The target was NrdH-redoxin from Actinomycetes, a small redox protein related to the glutaredoxins. The binding site ran along a strand and the loop after it, flanked by helices and the C-terminal tail.

Target sequence: MVAKTSHERGLRTVDSVTETNESPGARVLLLGRPGCHLCDDARAVVAAVCAELGVGWTERSIDGDPELQRRYGEQIPVTFVDGAQHDFWRVDADRLRRALTGAL

Starting sequence of the 89-residue helical minibinder: ESLMGLLRHLRRAERVAKRLLRRVKARDWRGNPKLRRLVFLLGNAIDVAVEFREMIENGIPPSEQMLRRMRALVRVFRRVEREARRELQ

Folding the sequences together gives this model.
Amino acid sequence: MVAKTSHERGLRTVDSVTETNESPGARVLLLGRPGCHLCDDARAVVAAVCAELGVGWTERSIDGDPELQRRYGEQIPVTFVDGAQHDFWRVDADRLRRALTGAL
Amino acid sequence: ESLMGLLRHLRRAERVAKRLLRRVKARDWRGNPKLRRLVFLLGNAIDVAVEFREMIENGIPPSEQMLRRMRALVRVFRRVEREARRELQ
């Protein structure tokens, strides 16, 4: 059993293994909020690319988290790959694919 | 700040970001997590700036939300460019 951990602050991809919406094998995190049209578009791209590559992903809302709202509220949707911020406002399928496959 | 002023700020930031991106890519950036992050963020910011410019050139007036994002993008450029200069020193 392996708990993926990443950062001590900001994103809250944390050492504690299951208190976040982290799941085993999830390499992509989408930060968004309900009722966000751009978030719906980004989700569709993330879901499609991750399904294509067999990569796990998860989504978290910034609603109810004042720190995330302050840090990322102007940039949502924000996409993280392996704990590092990748894209904001949109997700380009080719860029995401390259980040996940190492073809930078 | 007027739309034209904002566009001038974004064009200047884009030019600087492209120069910094070339300098970061001249390093062994793939093996350095900080440089990899800068390549992604500079690239994303440049792409978004180009998209905003193309929308305006195609006659699409910017919505209030788009103007907010253009101003926020200027702030993103300033931060990422400062970080890139620091790593290139």

In the starting design, the binder's second helix lay along target residues Gln85 to Arg90, which include the acidic Asp87 and the aromatic pair Phe88 and Trp89. Its third helix met the same pair and reached target Leu38 and Glu74. None of these binders was made or assayed; all structures and binding effects were computed. Each mutant was built from, and compared with, the best design so far.

Our model suggested that N44D hindered recognition of the target, and the mutation was dropped. Binder Asn44, in the second helix, had rested against target Asp87 and hydrogen-bonded to it. The mutant could not be placed reliably, but a carboxylate here would probably be repelled by that aspartate.

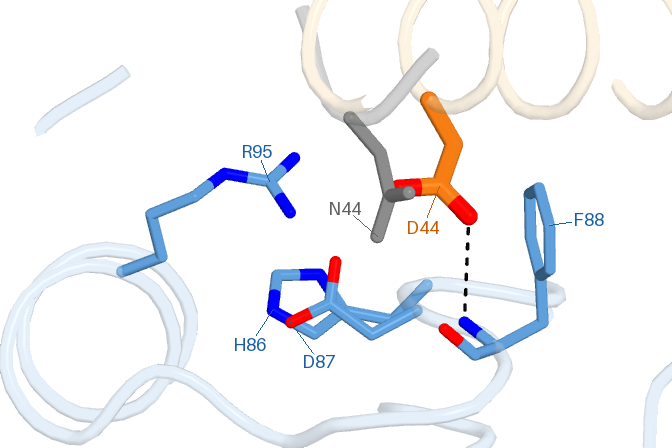
N44D near target His86, Asp87, Phe88 and Arg95, with the old side chain in gray, the new one in orange and target residues in blue. Here and below, any dashes link polar atoms that lie close in one sampled model; the text goes by what most predictions agree on, which may be fewer bonds.

The binder with N44R was a stronger predicted hit than the starting design and replaced it. Arg44 kept the contacts with target Asp87 and Phe88, forming a salt bridge to the former and a hydrogen bond to the backbone of the latter. These gains apparently outweighed the nearby positive charge of target Arg90.

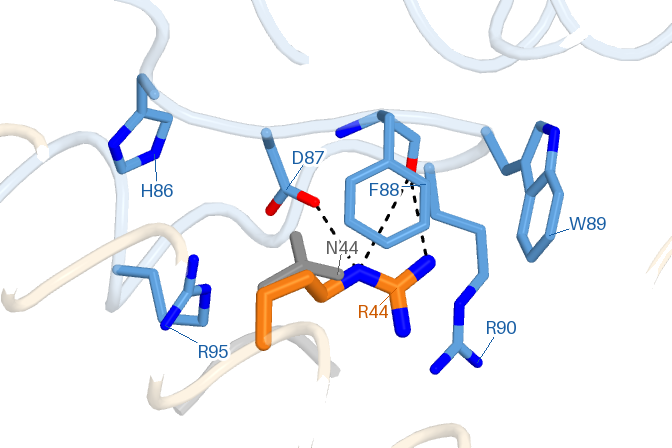
N44R with target Asp87, Phe88, Arg90 and their neighbors.

When R69D was introduced, the computed verdict for binding was severe impairment, so Arg69 stayed. This third-helix residue had lain against target Trp89, whereas the mutant had no dependable binding geometry. A short, anionic side chain is probably a poor partner for an indole ring.

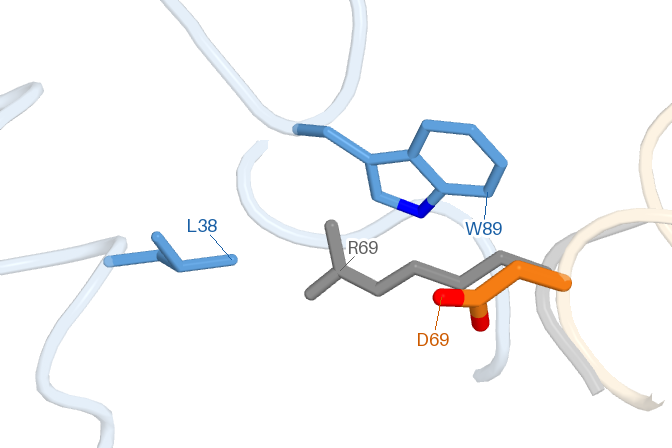
R69D, superimposed on the earlier pose, with target Leu38 and Trp89.

The prediction for L41K was that it greatly weakened binding, and it was discarded. Binder Leu41, in the second helix, had nestled against target Gln85 and Phe88. The mutant's position was uncertain, plausibly because lysine brought a charge into a contact suited to a nonpolar group.

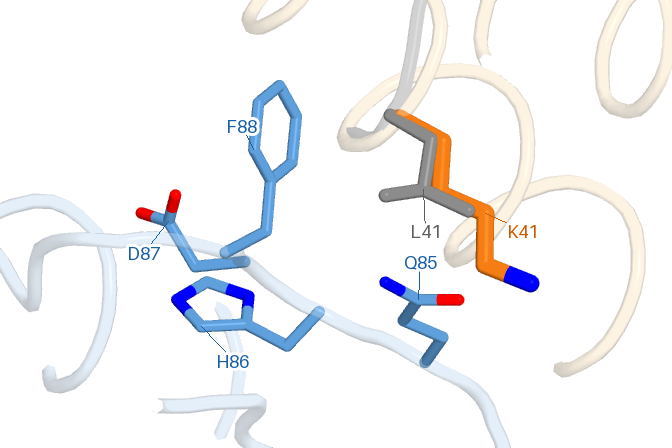
L41K, superimposed on the earlier pose, with target Gln85 through Phe88.

Modelling indicated that R44Q severely hindered recognition, so Arg44 was retained. The arginine had engaged both target Asp87 and the Phe88 backbone, while glutamine yielded no convincing complex. Glutamine can donate hydrogen bonds but cannot form a salt bridge, which suggested that the positive charge mattered.

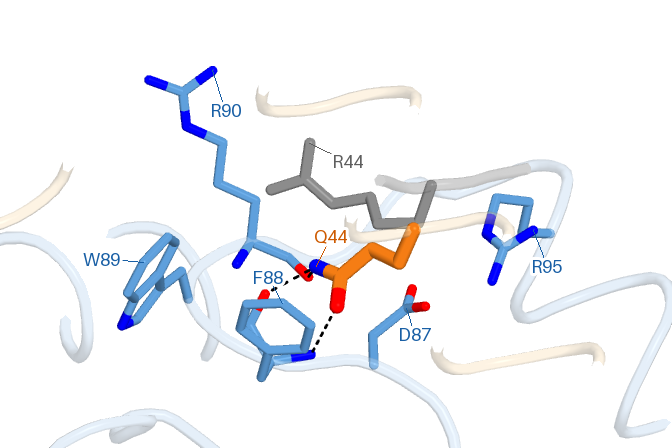
R44Q with target Asp87 through Arg90, and Arg95.

The L41A mutant was a far weaker predicted hit than the best design so far and was set aside. Alanine removed most of the side chain that had touched target Gln85 and Phe88, and no trustworthy pose emerged. Together with the lysine result, this implied a need for nonpolar bulk at binder position 41.

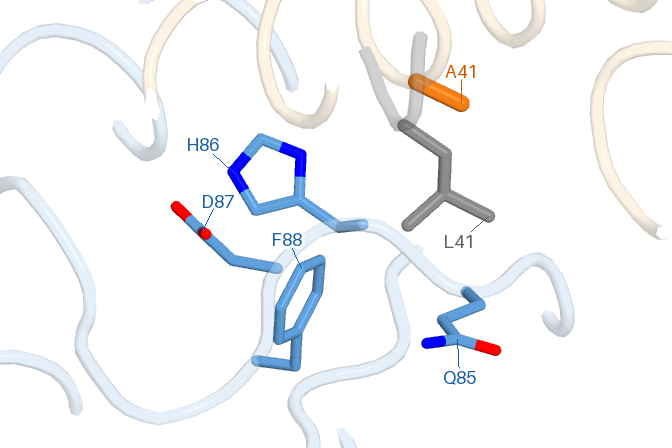
L41A with target Gln85, His86, Asp87 and Phe88.

With F40N introduced, the predicted verdict was improvement, and the mutation was carried forward. Binder Phe40, in the second helix, had leaned on target His86, Ala99 and Leu104. Asn40 instead hydrogen-bonded to the backbone and side chain of target His86 and to target Arg95, while binder Val48 gained contact with target Phe88. A small amide probably suited these polar groups and may have let the helix settle closer.

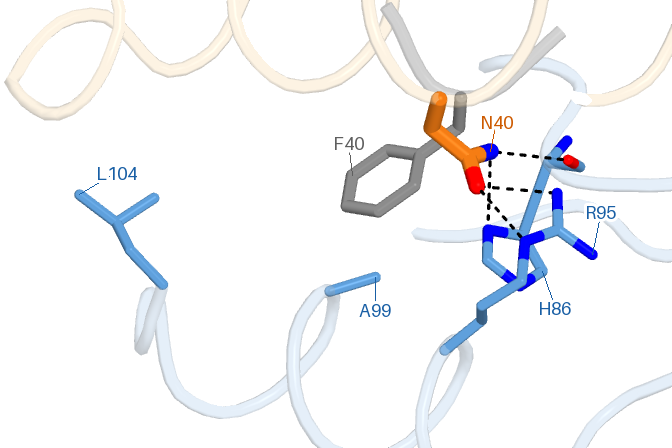
F40N with target His86, Arg95, Ala99 and Leu104.

Our estimate was that R69F weakened binding, and this mutant was not kept. Binder Arg69 had touched target Trp89, and Phe69 touched both Trp89 and Leu38 of the target. The broader nonpolar contact did not explain the decline.

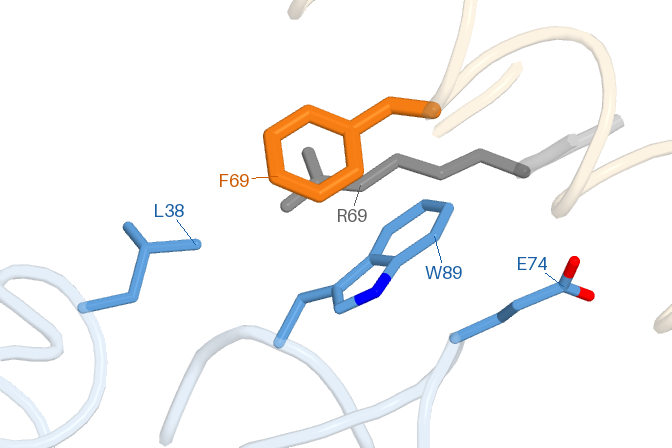
R69F with target Leu38, Glu74 and Trp89.

The model suggested that L73F hindered recognition, so the design was left as it was. In the third helix, Leu73 had contacted target Phe88, and Phe73 extended to Trp89 as well. Elsewhere, binder Arg44 came against target Arg90, while binder Arg30, Arg37 and Asn40 lost contacts with target Leu104, Ala84 and the His86 backbone, respectively. Accommodating the larger ring may have disturbed the rest of the interface.

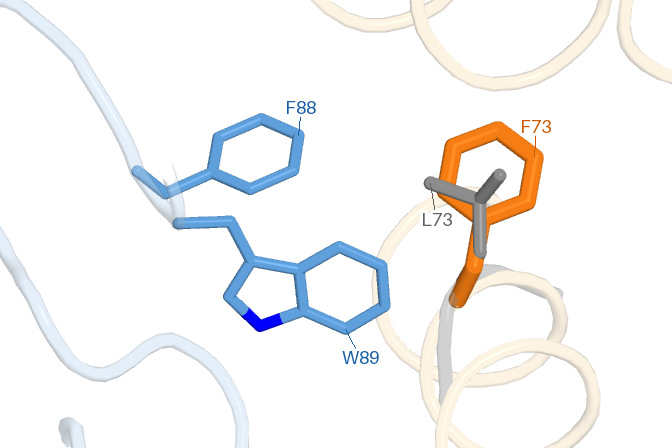
L73F with target Phe88 and Trp89, the old binder superimposed on the new pose.

The binder with R36M was a weaker predicted hit and was rejected. Neither arginine nor methionine at this second-helix position made a lasting contact with the target, so the contacts offered no explanation.

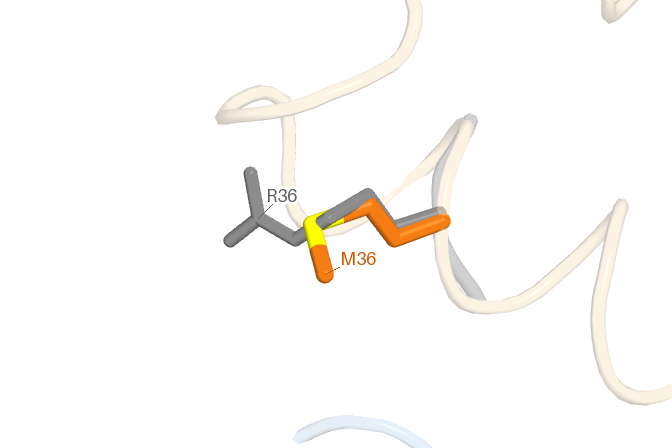
R36M, the old binder superimposed on the new pose, with no target residue close enough to draw.

When N40F, R44N, V48L and R69K were introduced together, the computed verdict was severe impairment, and none was kept. The mutant could not be positioned with confidence. It gave up the binder's Asn40, which had hydrogen-bonded to target His86 and Arg95, and its Arg44, which had paired with target Asp87. The mutations at positions 48 and 69 altered side chains facing target Trp89. Reversing two earlier gains was a likely cause, although no single mutation could be blamed.

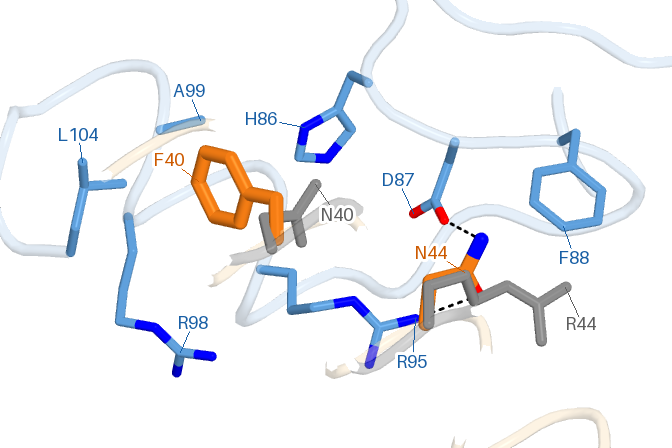
R44N and N40F with target residues including His86, Asp87, Phe88 and Arg95.

The prediction for L10F, M66K, R69F and L73F combined was that they strengthened binding, and all four were carried forward. Binder Phe69 added target Leu38 to the Trp89 contact made by arginine, and Phe73 met target Trp89 where leucine had met Phe88. Position 10, in the first helix, had no steady target contact before or after. Position 66, previously uninvolved, now put a lysine near the like charge of target Arg90.

The pose also shifted. Binder Arg37 left target Ala84 to touch and hydrogen-bond with Gln85, and binder Asn40 lost its bonds to target Arg95 and the His86 backbone. R69F and L73F had each been unfavorable alone, so the rings may have fitted around target Trp89 jointly in the new pose, but contributions from L10F and M66K could not be separated.

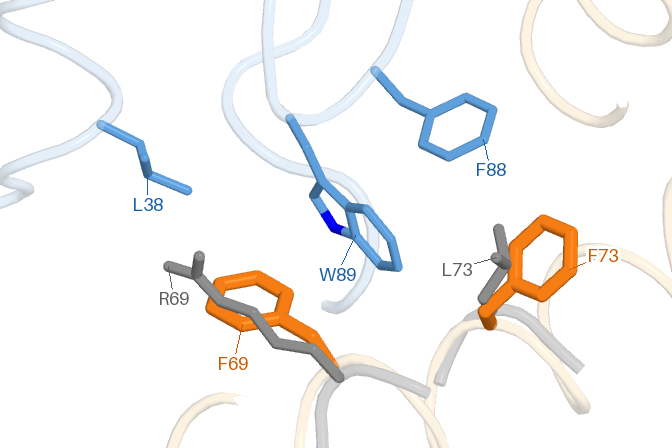
R69F and L73F with target Leu38, Phe88 and Trp89, the old binder superimposed on the new pose.

Our model suggested that Q65E enhanced recognition, and it was adopted. Neither residue at this third-helix position touched the target consistently, leaving the gain unexplained by contacts. Glutamate might have tempered the positive charge of this arginine-rich binder.

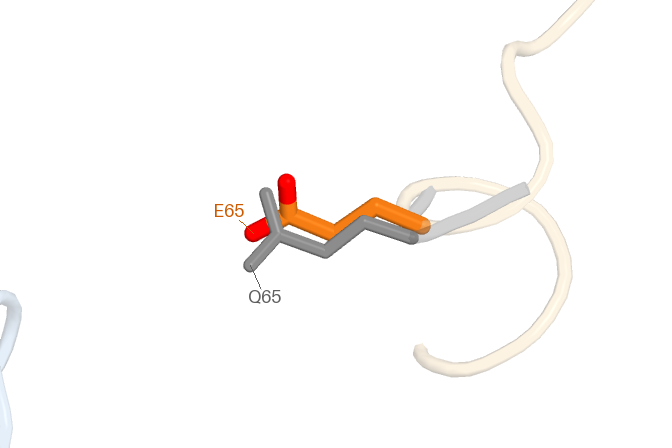
Q65E, with no target residue close enough to draw.

The R44K mutant was predicted to be a hit comparable to the best design so far, and Arg44 remained. Lysine preserved the salt bridge to target Asp87 and the hydrogen bond to the Phe88 backbone. It added a bond to the backbone of target Arg90, while binder Val48 lost touch with target Phe88. Given the glutamine and aspartate results, a long cationic side chain seemed to be the important feature.

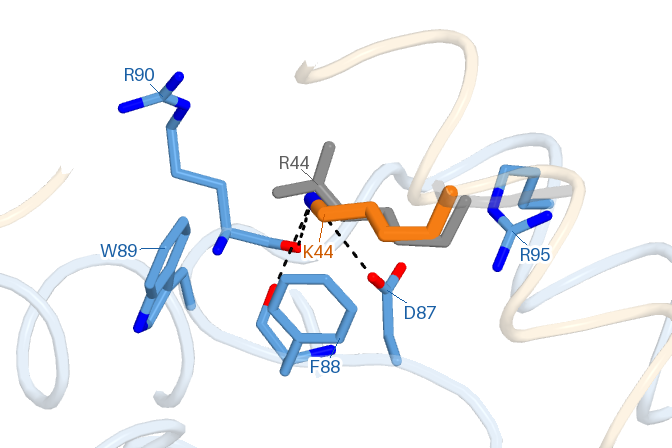
R44K with target Asp87 through Arg90, and Arg95.

On introducing R37T, the modelled verdict was improvement, and the mutation was kept. Binder Arg37, in the second helix, had hydrogen-bonded to the side chain of target Gln85. Thr37 stayed against that residue but bonded to its backbone, and binder Ala72 lost contact with target Trp89. A short side chain bonding to the main chain may have cost less flexibility than a bond between two long side chains.

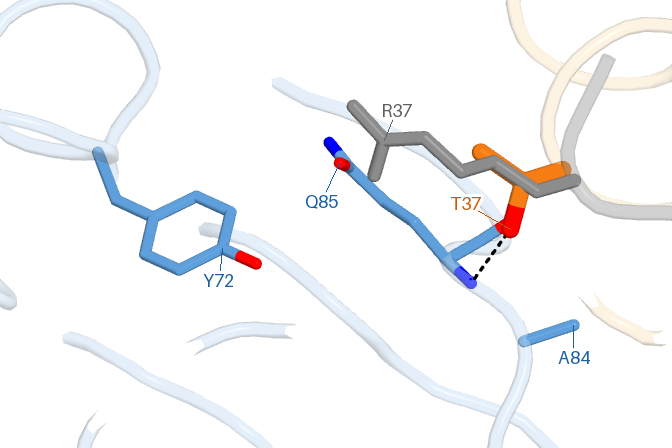
R37T with target Tyr72, Ala84 and Gln85.

Our estimate was that R30K left binding about unchanged, and it was not adopted. Arg30, in a binder loop, had hydrogen-bonded to the backbone of target Leu104, whereas Lys30 found no stable partner. Binder Lys66 also came near target Arg90. The bond to the target's tail therefore appeared to contribute little.

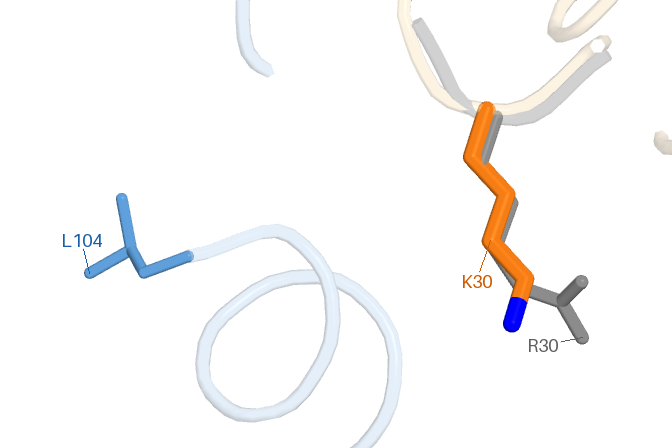
R30K with target Leu104.

Modelling indicated that V48L did not appreciably affect recognition, so Val48 stayed. In the second helix, valine had touched target Phe88, and leucine reached Trp89 too. Binder Ala72 and Val76 also gained contacts with target Trp89 and Phe88, respectively. The position seemed to tolerate the larger aliphatic residue without profiting from the extra packing.

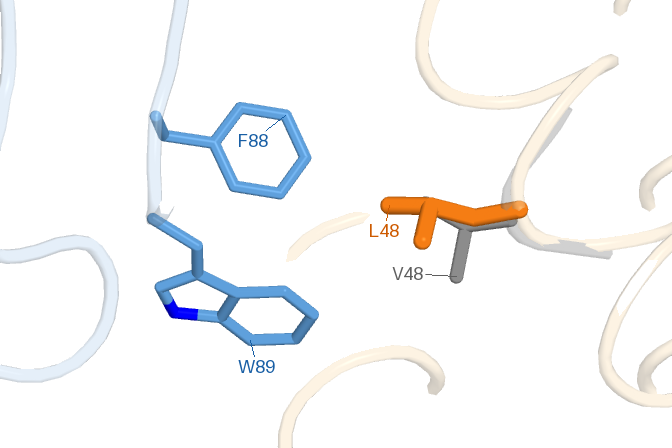
V48L with target Phe88 and Trp89.

The binder with R30K, N40L, L41F and F52W was a far weaker predicted hit and was discarded. Lys30 lost the bond to target Leu104, and Leu40 lost the asparagine's contact with target His86 and its bond to the Gln85 backbone. Phe41 touched target Gln85 but no longer Phe88. Binder Arg36 let go of target Asp82 and Ala84, and binder Thr37 lost its backbone bond to Gln85.

Binder Trp52, in the second helix, did lie against target Trp89, which Phe52 had only grazed, and binder Val48 reached it too. The loosened hold on the target strand probably outweighed these additions, though the damage could not be assigned to one mutation.

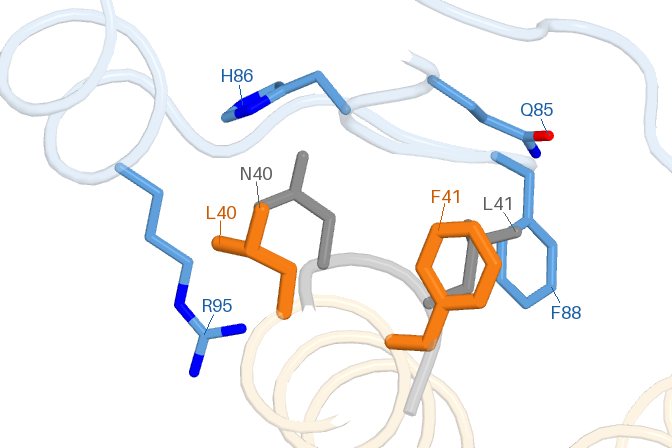
L41F and N40L with target Gln85, His86, Phe88 and Arg95.

The best design overall was the one obtained on adding R37T, and it carried L10F, R37T, F40N, N44R, Q65E, M66K, R69F and L73F. It was predicted to bind far better than the starting design, with a confidently modelled interface.

Final sequence: ESLMGLLRHFRRAERVAKRLLRRVKARDWRGNPKLRTLVNLLGRAIDVAVEFREMIENGIPPSEEKLRFMRAFVRVFRRVEREARRELQ

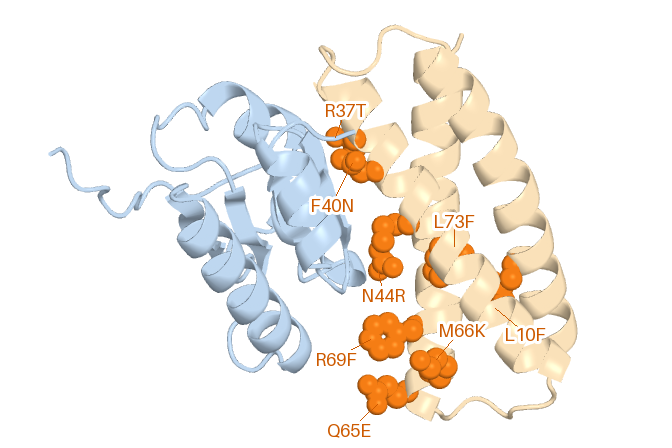
The whole final complex, with the target in pale blue, the binder in pale orange and side chains that differ from the start as orange spheres.

The predictions favored a binder whose second helix followed the target strand from Gln85 to Phe88. Binder position 44 called for arginine or lysine, able to pair with target Asp87 and bond to the adjacent backbone. Positions 37 and 40 did best with the small polar residues threonine and asparagine, both of which ended up hydrogen-bonded to the backbone of target Gln85. Leucine at 41 and valine or leucine at 48 covered target Phe88. On the third helix, phenylalanines at 69 and 73, near target Trp89, were favored only when introduced together and alongside L10F and M66K. Binder Arg75 and Glu83 formed salt bridges with target Glu74 and Arg71, although their importance was not tested. Glutamate at 65 and arginine at 36 were preferred for less clear reasons.

The predictions disfavored an acidic or neutral residue at binder position 44, lysine or alanine at 41, aspartate at 69 and, probably, bulky nonpolar residues at 40. Extra packing on target Trp89 was not sufficient for a predicted gain, and was best pursued without loosening the polar hold on the strand.